# Mutating a minibinder against a bacterial SMI1/KNR4 family protein

The target was a bacterial SMI1/KNR4 family protein, or possibly one domain of it.

Target sequence: MANAFDKYLSSLELNDPASIDEIENAEKTLEVTLPSSYKEFLRTSNGAEGDIGENFYLMLWKVDELAELNEAYGVDEFAEGLLLIGSDGGDIAFGFDKRTAMMNIIAVPFIGMSLEEVKRAGGDFVDFLKNLYEGAEF

Starting minibinder: MSKKKKKELKRKIKIYILIMKILRIADRILKEMEKEGDPEASELREIIYELYKIVDKEFKKALKEAKQ

Predicted starting complex, target first:
Amino acid sequence: MANAFDKYLSSLELNDPASIDEIENAEKTLEVTLPSSYKEFLRTSNGAEGDIGENFYLMLWKVDELAELNEAYGVDEFAEGLLLIGSDGGDIAFGFDKRTAMMNIIAVPFIGMSLEEVKRAGGDFVDFLKNLYEGAEF
Amino acid sequence: MSKKKKKELKRKIKIYILIMKILRIADRILKEMEKEGDPEASELREIIYELYKIVDKEFKKALKEAKQ
Repeated sequence: MANAFDKYLSSLELNDPASIDEIENAEKTLEVTLPSSYKEFLRTSNGAEGDIGENFYLMLWKVDELAELNEAYGVDEFAEGLLLIGSDGGDIAFGFDKRTAMMNIIAVPFIGMSLEEVKRAGGDFVDFLKNLYEGAEF
Repeated sequence: MSKKKKKELKRKIKIYILIMKILRIADRILKEMEKEGDPEASELREIIYELYKIVDKEFKKALKEAKQ
């Protein structure tokens, strides 16, 4: 396989790759080291959007939009410790849990955003895509 | 896009962000009232969710236009 996530993204519309500089600038602005599997995705496609598996829609934001969107949605005020990276196109946001060294993927509602509403969505980015592709419930 | 249109769009985005923040705060307050058994709180929360969806949709649309 060319990379671990190509299968899961087969029905999504992809974007031009993010440059190494764009990713590093985002890490500096966000004050975080982004997980390797997510950075590998960004270097293939800077965000993506579409159906994943038979059960979910997935929107992954561009890397230079992360800081602006996390600020706009009030993540630090309502769910400090999360870094959102996308959504299901509706009411559910997806992101990293910065509170843990593993930076696992979580799901949280946009309107009822709080740490008590967080649900685990995957151990890493590839696992997260696999879970959505296979129709895992959150 | 003209300078005037860009400035108006940025103003809209700021307003949408403020509205979404207000709705989130209202939802937290209403959630506590709902836990205490207030049936009007539940009805108001449904309205808050619908308003949030509308504003969030317009916010995302405005962001997309601002980046074109």

Every structure and every effect on binding described here was computed, and none was measured.

## 1. Lys31→Ala + Asp56→Phe

We began with a mutation on each binder helix. Lys31, on the first, formed salt bridges with the target's Glu116 and Glu117. Asp56, on the second, lay against the target's Tyr73 and hydrogen-bonded to it.

Together, the mutations were predicted to impair binding severely, and the binder could no longer be placed reliably on the target. Alanine cannot pair with a carboxylate, and phenylalanine cannot replace aspartate's hydrogen bond. Either loss could have been responsible, and the starting design remained the parent.

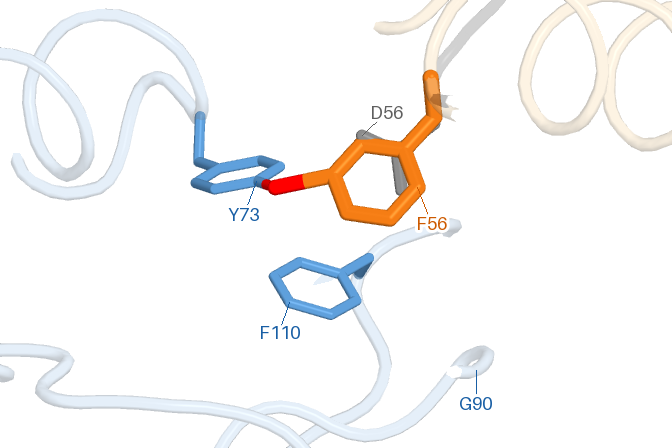
Asp56→Phe near the target's Tyr73, Gly90 and Phe110, with the old side chain in gray, the new one in orange and target residues in blue. These views use one predicted model apiece and draw its polar contacts as dashes; the discussion ignores those that don't recur across predictions.

## 2. Ile17→Leu

Ile17, on the binder's first helix, rested against the target's Ala72. This variant exchanged it for its isomer, leucine.

Predicted affinity decreased sharply, and no dependable binding mode emerged. The two side chains are similarly hydrophobic but branch at different carbons, so shape may have mattered here. We stayed with isoleucine.

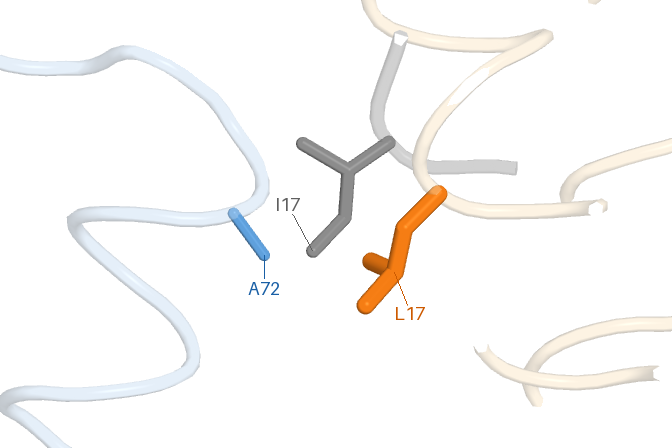
Ile17→Leu beside the target's Ala72.

## 3. Lys4→Ala

Near the start of the binder's first helix, Lys4 had no lasting contact with the target.

Replacing it with alanine was predicted to be harmless. Alanine did not engage the target either, and it suits a helix well, which probably explains the indifference. With nothing gained, the parent was unchanged.

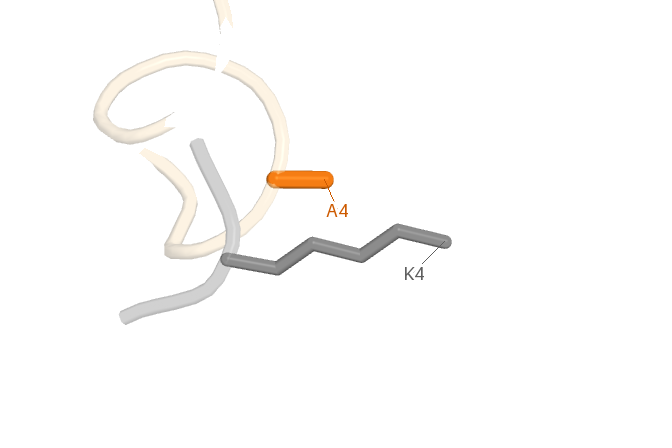
Lys4→Ala, with no target residue near enough to be drawn.

## 4. Lys21→Ile

The binder's Lys21 did two jobs from the first helix: it formed a salt bridge with the target's Glu77 and leaned against Phe78.

Isoleucine here was predicted to be very harmful, leaving the arrangement of the complex uncertain. It could offer a hydrophobic surface but no charge, so this parent may have depended on the salt bridge. The mutation was dropped.

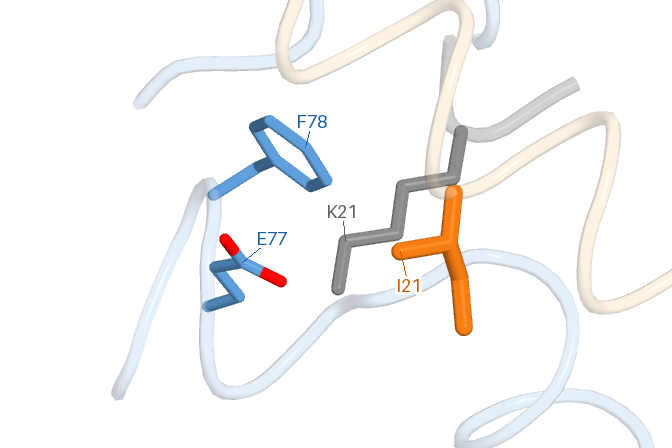
Lys21→Ile with the target's Glu77 and Phe78.

## 5. Met20→Ile + Leu23→Phe

Both of these binder positions lay on the first helix. Met20 touched the target's Tyr73, while Leu23 only grazed Ile111.

The pair was predicted to impair binding badly, and the model gave no trustworthy complex. Perhaps branched isoleucine could not follow the tyrosine ring as flexible methionine did, or perhaps phenylalanine was too bulky. We could not separate the two, and kept neither.

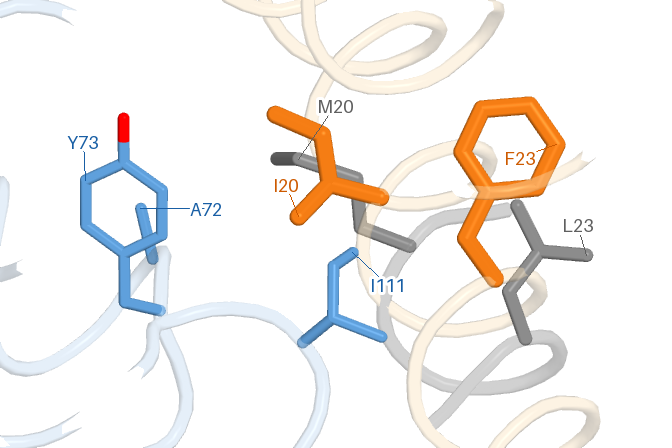
Met20→Ile + Leu23→Phe with the target's Ala72, Tyr73 and Ile111.

## 6. Arg24→Asn

Arg24 reached from the binder's first helix into the middle of the site. It touched the target's Tyr73, Phe78 and Ile111, and hydrogen-bonded to the backbone of Tyr73 and Phe110.

With asparagine, predicted affinity increased greatly. The shorter side chain gave up Tyr73 but kept Phe78 and Ile111, and it hydrogen-bonded to the backbone of Phe110 and Gly112. Farther away, the binder's Leu63 eased off the target's Leu69.

Why might a smaller residue help? Arginine had no salt bridge here, so its charge sat among hydrophobic groups without an acidic partner. A compact, neutral amide could plausibly satisfy the loop's backbone at a lower cost in shedding water. This variant became the parent.

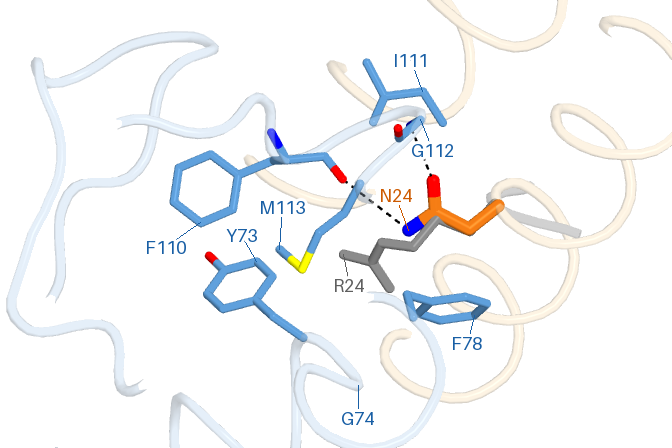
Arg24→Asn among the target's Tyr73, Gly74, Phe78 and the Phe110 to Met113 loop.

## 7. Met20→Phe + Lys53→Arg

On the binder's first helix, Met20 lay against the target's Tyr73. On the second, Lys53 formed a salt bridge with the target's Asp91.

This combination was predicted to be very harmful. Both new residues kept their predecessors' partners, but the binder's Asn24 lost its contact with Ile111 and its hydrogen bond to the Phe110 backbone. One of the larger side chains may have nudged it off that loop. The parent stood.

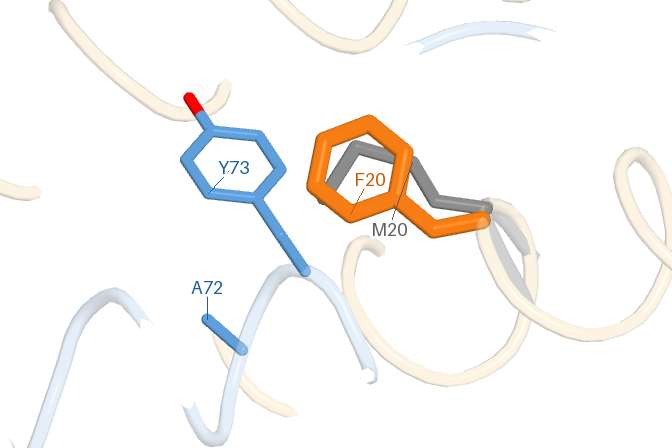
Met20→Phe near the target's Ala72 and Tyr73.

## 8. Asp27→Leu

Asp27 sat one helical turn beyond the binder's Asn24, just brushing the target's Ile111 and Gly112.

Predicted affinity decreased steeply with leucine. It did make fuller contact with Ile111, but the binder's Asn24 lost that same partner, Met20 left Tyr73, and Arg28 lost its hydrogen bond to the Met113 backbone. The new hydrophobic contact seemed to come at its neighbors' expense, and we kept aspartate.

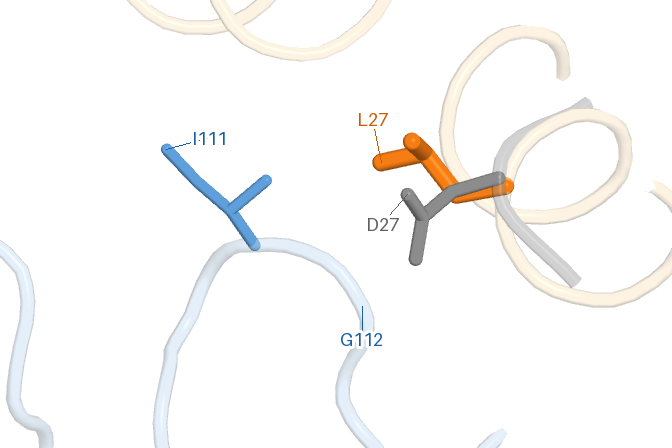
Asp27→Leu facing the target's Ile111 and Gly112.

## 9. Leu23→Met + Tyr52→Ile

Leu23, on the binder's first helix, was at the fringe of the target's Ile111. Tyr52, on the second, covered both Phe110 and Ile111.

The two mutations were predicted to impair binding heavily. Met23 found no regular partner, and Ile52 reached only Ile111. The binder's Lys53 gained contact with Ile111 and Lys60 a hydrogen bond to the Gly90 backbone, but Met20 lost Tyr73 and Asn24 lost Phe110 and Ile111. Removing the broad aromatic ring was a plausible cause, though it was not tested alone. Neither mutation went forward.

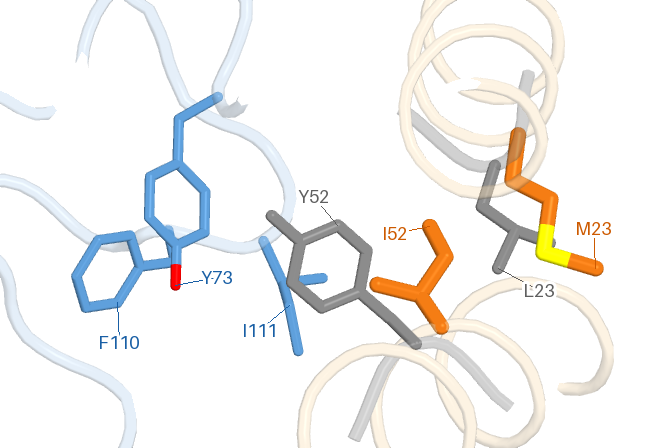
Leu23→Met + Tyr52→Ile with the target's Tyr73, Phe110 and Ile111.

## 10. Ile48→Trp

Ile48, on the binder's second helix, made only glancing contact with the target's Ile111.

Tryptophan was predicted to be highly harmful. It met Ile111, but the whole binder shifted. Its Met20 moved from Tyr73 to Ile111, while Ile17 and Lys21 came against Tyr73. Lys21 also lost its salt bridge with Glu77, and Arg28 its hydrogen bond to the Phe78 backbone. The large ring apparently could not fit without moving everything else, so we set it aside.

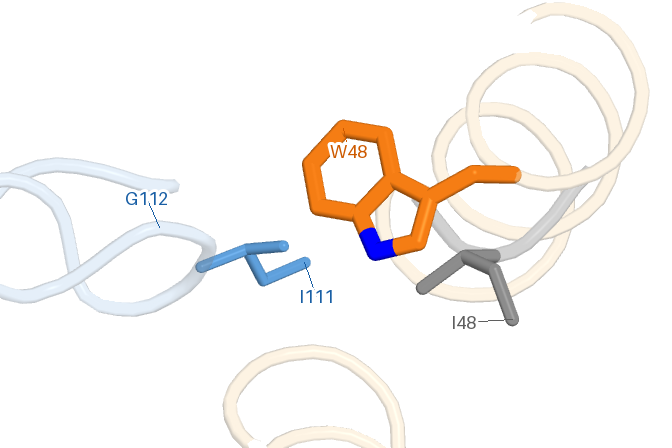
Ile48→Trp next to the target's Ile111 and Gly112.

## 11. Lys21→Ser + Ile48→Leu

In this parent, the binder's Lys21 hydrogen-bonded to the backbone of the target's Glu71, as well as pairing with Glu77 and touching Phe78. The binder's Ile48 still only skimmed Ile111.

Predicted affinity decreased, and the parent was retained. Leu48 was as peripheral as isoleucine had been, whereas Ser21 hardly reached Glu77 or Phe78 and made neither polar interaction. That made serine the likelier cause, although the paired change could not establish it.

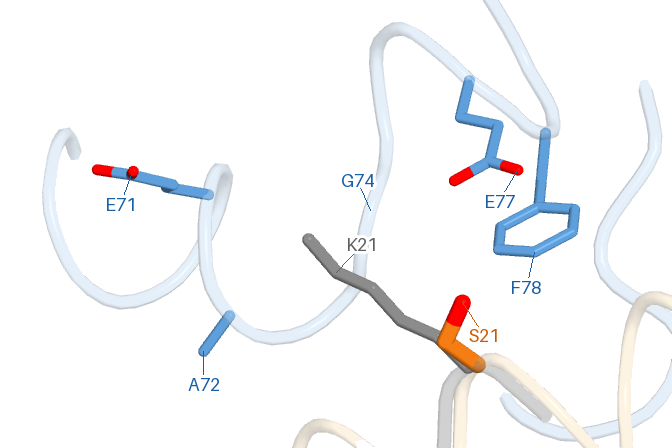
Lys21→Ser near the target's Glu71, Ala72, Gly74, Glu77 and Phe78.

## 12. Arg28→Ile

From the binder's first helix, Arg28 lay along the target's Phe78 and hydrogen-bonded to the backbone of Phe78 and Met113.

The mutation was predicted to impair binding. Isoleucine preserved the contact with Phe78, but its side chain cannot form hydrogen bonds. Hydrophobic contact alone seemed insufficient here, and arginine stayed.

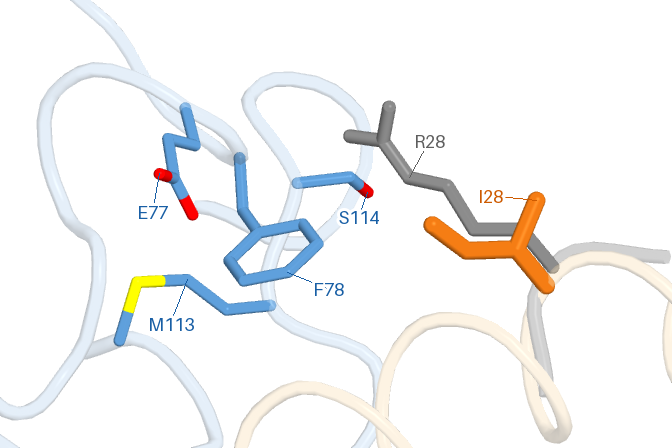
Arg28→Ile with the target's Glu77, Phe78, Met113 and Ser114.

## 13. Tyr49→Ala + Leu63→Phe

Next came two positions on the binder's second helix. Tyr49 rested against the target's Ile111, and Leu63 lightly touched Glu68 and Leu69.

This variant was predicted to improve binding. Ala49 still contacted Ile111, while Phe63 spread across Glu65, Glu68 and Leu69. The binder's Arg28 lost its hydrogen bond to the Met113 backbone, and Lys67 lost a salt bridge with Glu65.

The phenyl ring may have filled space over Leu69 and the nonpolar stems of the glutamates, or alanine may have relieved crowding near Ile111. Neither could be credited alone, and both were carried into the new parent.

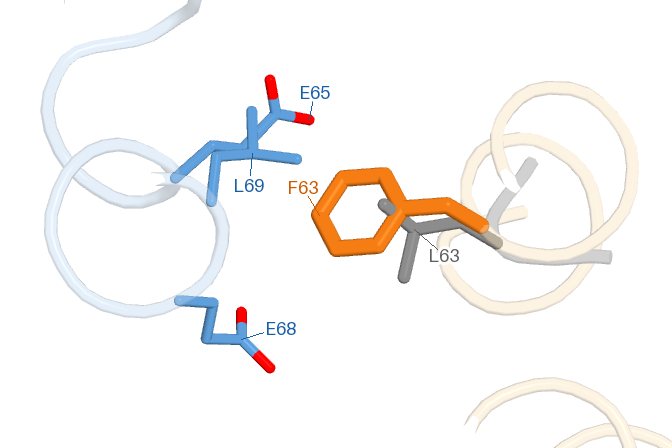
Leu63→Phe against the target's Glu65, Glu68 and Leu69.

## 14. Arg28→His

The binder's Arg28 now engaged only the target's Phe78, through close contact and a hydrogen bond to its backbone.

Histidine was predicted to be harmless, with no clear gain. It touched Phe78 and Gly112 and hydrogen-bonded to the Met113 backbone, while the binder's Asp27 settled against Ile111. Taken with the isoleucine result, this suggested that a hydrogen bond to the backbone mattered more than arginine itself. The parent kept Arg28.

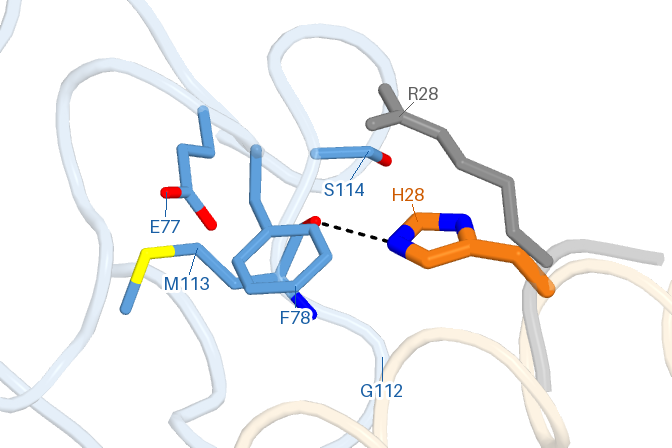
Arg28→His with the target's Glu77, Phe78, Gly112, Met113 and Ser114.

## 15. Lys21→Ile

Here we returned to the mutation from the fourth variant. In the current parent, the binder's Lys21 touched the target's Phe78 but no longer paired with Glu77.

This time, predicted affinity was essentially unchanged. Isoleucine maintained the Phe78 contact, and there was no salt bridge left to lose. The strengthened interface may also have been more forgiving. The same mutation could thus have very different predicted effects in different parents. Lysine was retained.

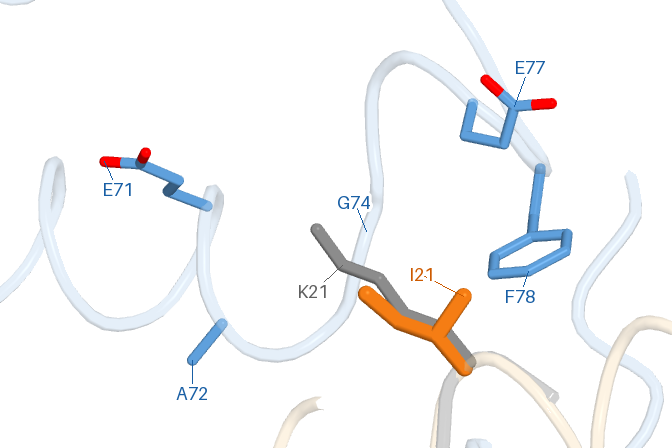
Lys21→Ile near the target's Glu71, Ala72, Gly74, Glu77 and Phe78.

## 16. Ile25→Val

Ile25, on the binder's first helix, also rested against the target's Phe78.

Trimming it to valine was predicted to be neutral for binding. Valine still reached Phe78, although the binder's Ala49 lost touch with Ile111. Isoleucine's extra carbon apparently added little, and the parent stayed as it was.

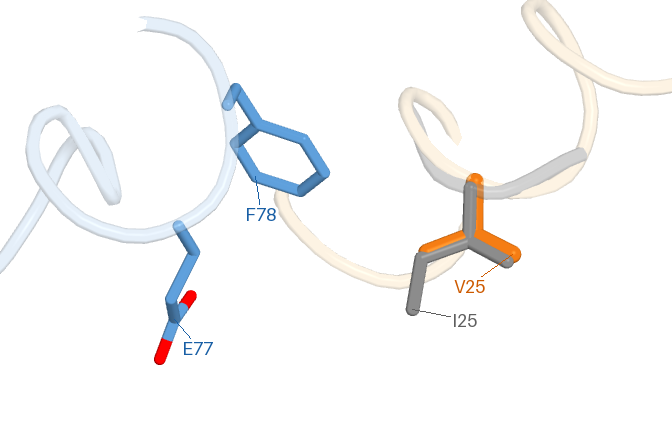
Ile25→Val beside the target's Glu77 and Phe78.

## 17. Phe59→Ile

Phe59, on the binder's second helix, spanned the target's Leu69, Ala72 and Tyr73.

With isoleucine, predicted affinity decreased drastically, and the model could not settle on a credible complex. A smaller, branched side chain probably could not cover the patch that the flat ring did. We kept phenylalanine.

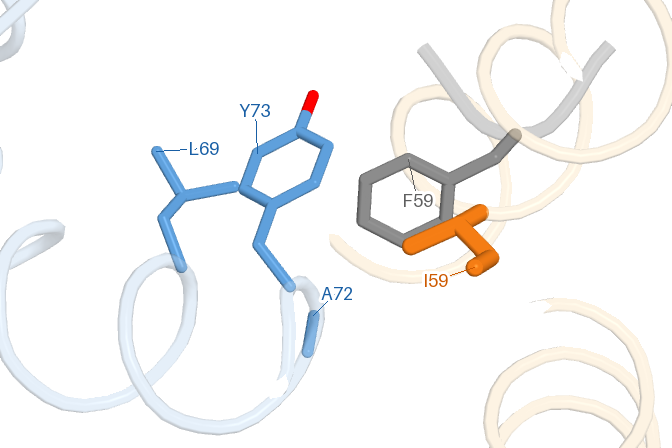
Phe59→Ile over the target's Leu69, Ala72 and Tyr73.

## What this target wants from a binder

The best design was the thirteenth variant, carrying Arg24→Asn + Tyr49→Ala + Leu63→Phe. Its modelled interface was well defined, and its predicted affinity was far above that of the starting design.

Final minibinder: MSKKKKKELKRKIKIYILIMKILNIADRILKEMEKEGDPEASELREIIAELYKIVDKEFKKAFKEAKQ

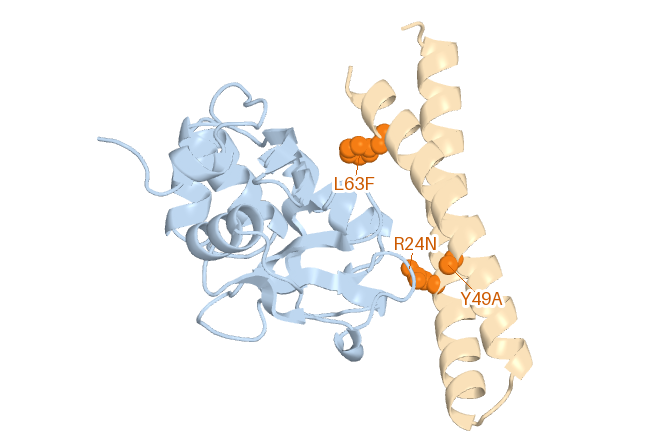
The final complex, with the target in pale blue, the binder in pale orange and the side chains that differ from the start as orange spheres.

At the center, the predictions favored a compact, neutral amide at binder position 24, hydrogen-bonded to the backbone of the target's Phe110 and Gly112. At position 28 they favored a side chain able to touch the target's Phe78 and bond to nearby backbone, as arginine and histidine did. Isoleucine or valine served at 25, and lysine or isoleucine at 21, though isoleucine was tolerated only in the later parent.

Along the target helix bearing Leu69, Ala72 and Tyr73, the predictions favored well-fitted hydrophobic side chains, particularly the binder's Ile17 and Phe59. Its Met20 and Phe63 on that surface, and Ala49 and Tyr52 by Ile111, were supported only by paired mutations.

Polar contacts completed the modelled interface, though none of the following was tested alone. The binder's Asp56 hydrogen-bonded to the target's Tyr73, Lys31 paired with Glu116 and Glu117, Lys35 with Glu116, Lys53 with Asp91, and Lys67 with Glu68.

Finally, the predictions argued against leucine at binder position 17, isoleucine at 28 or 59, and crowding the target's Ile111 with leucine at 27 or tryptophan at 48. A new hydrophobic contact there was predicted to be harmful when it came with the loss of established contacts elsewhere.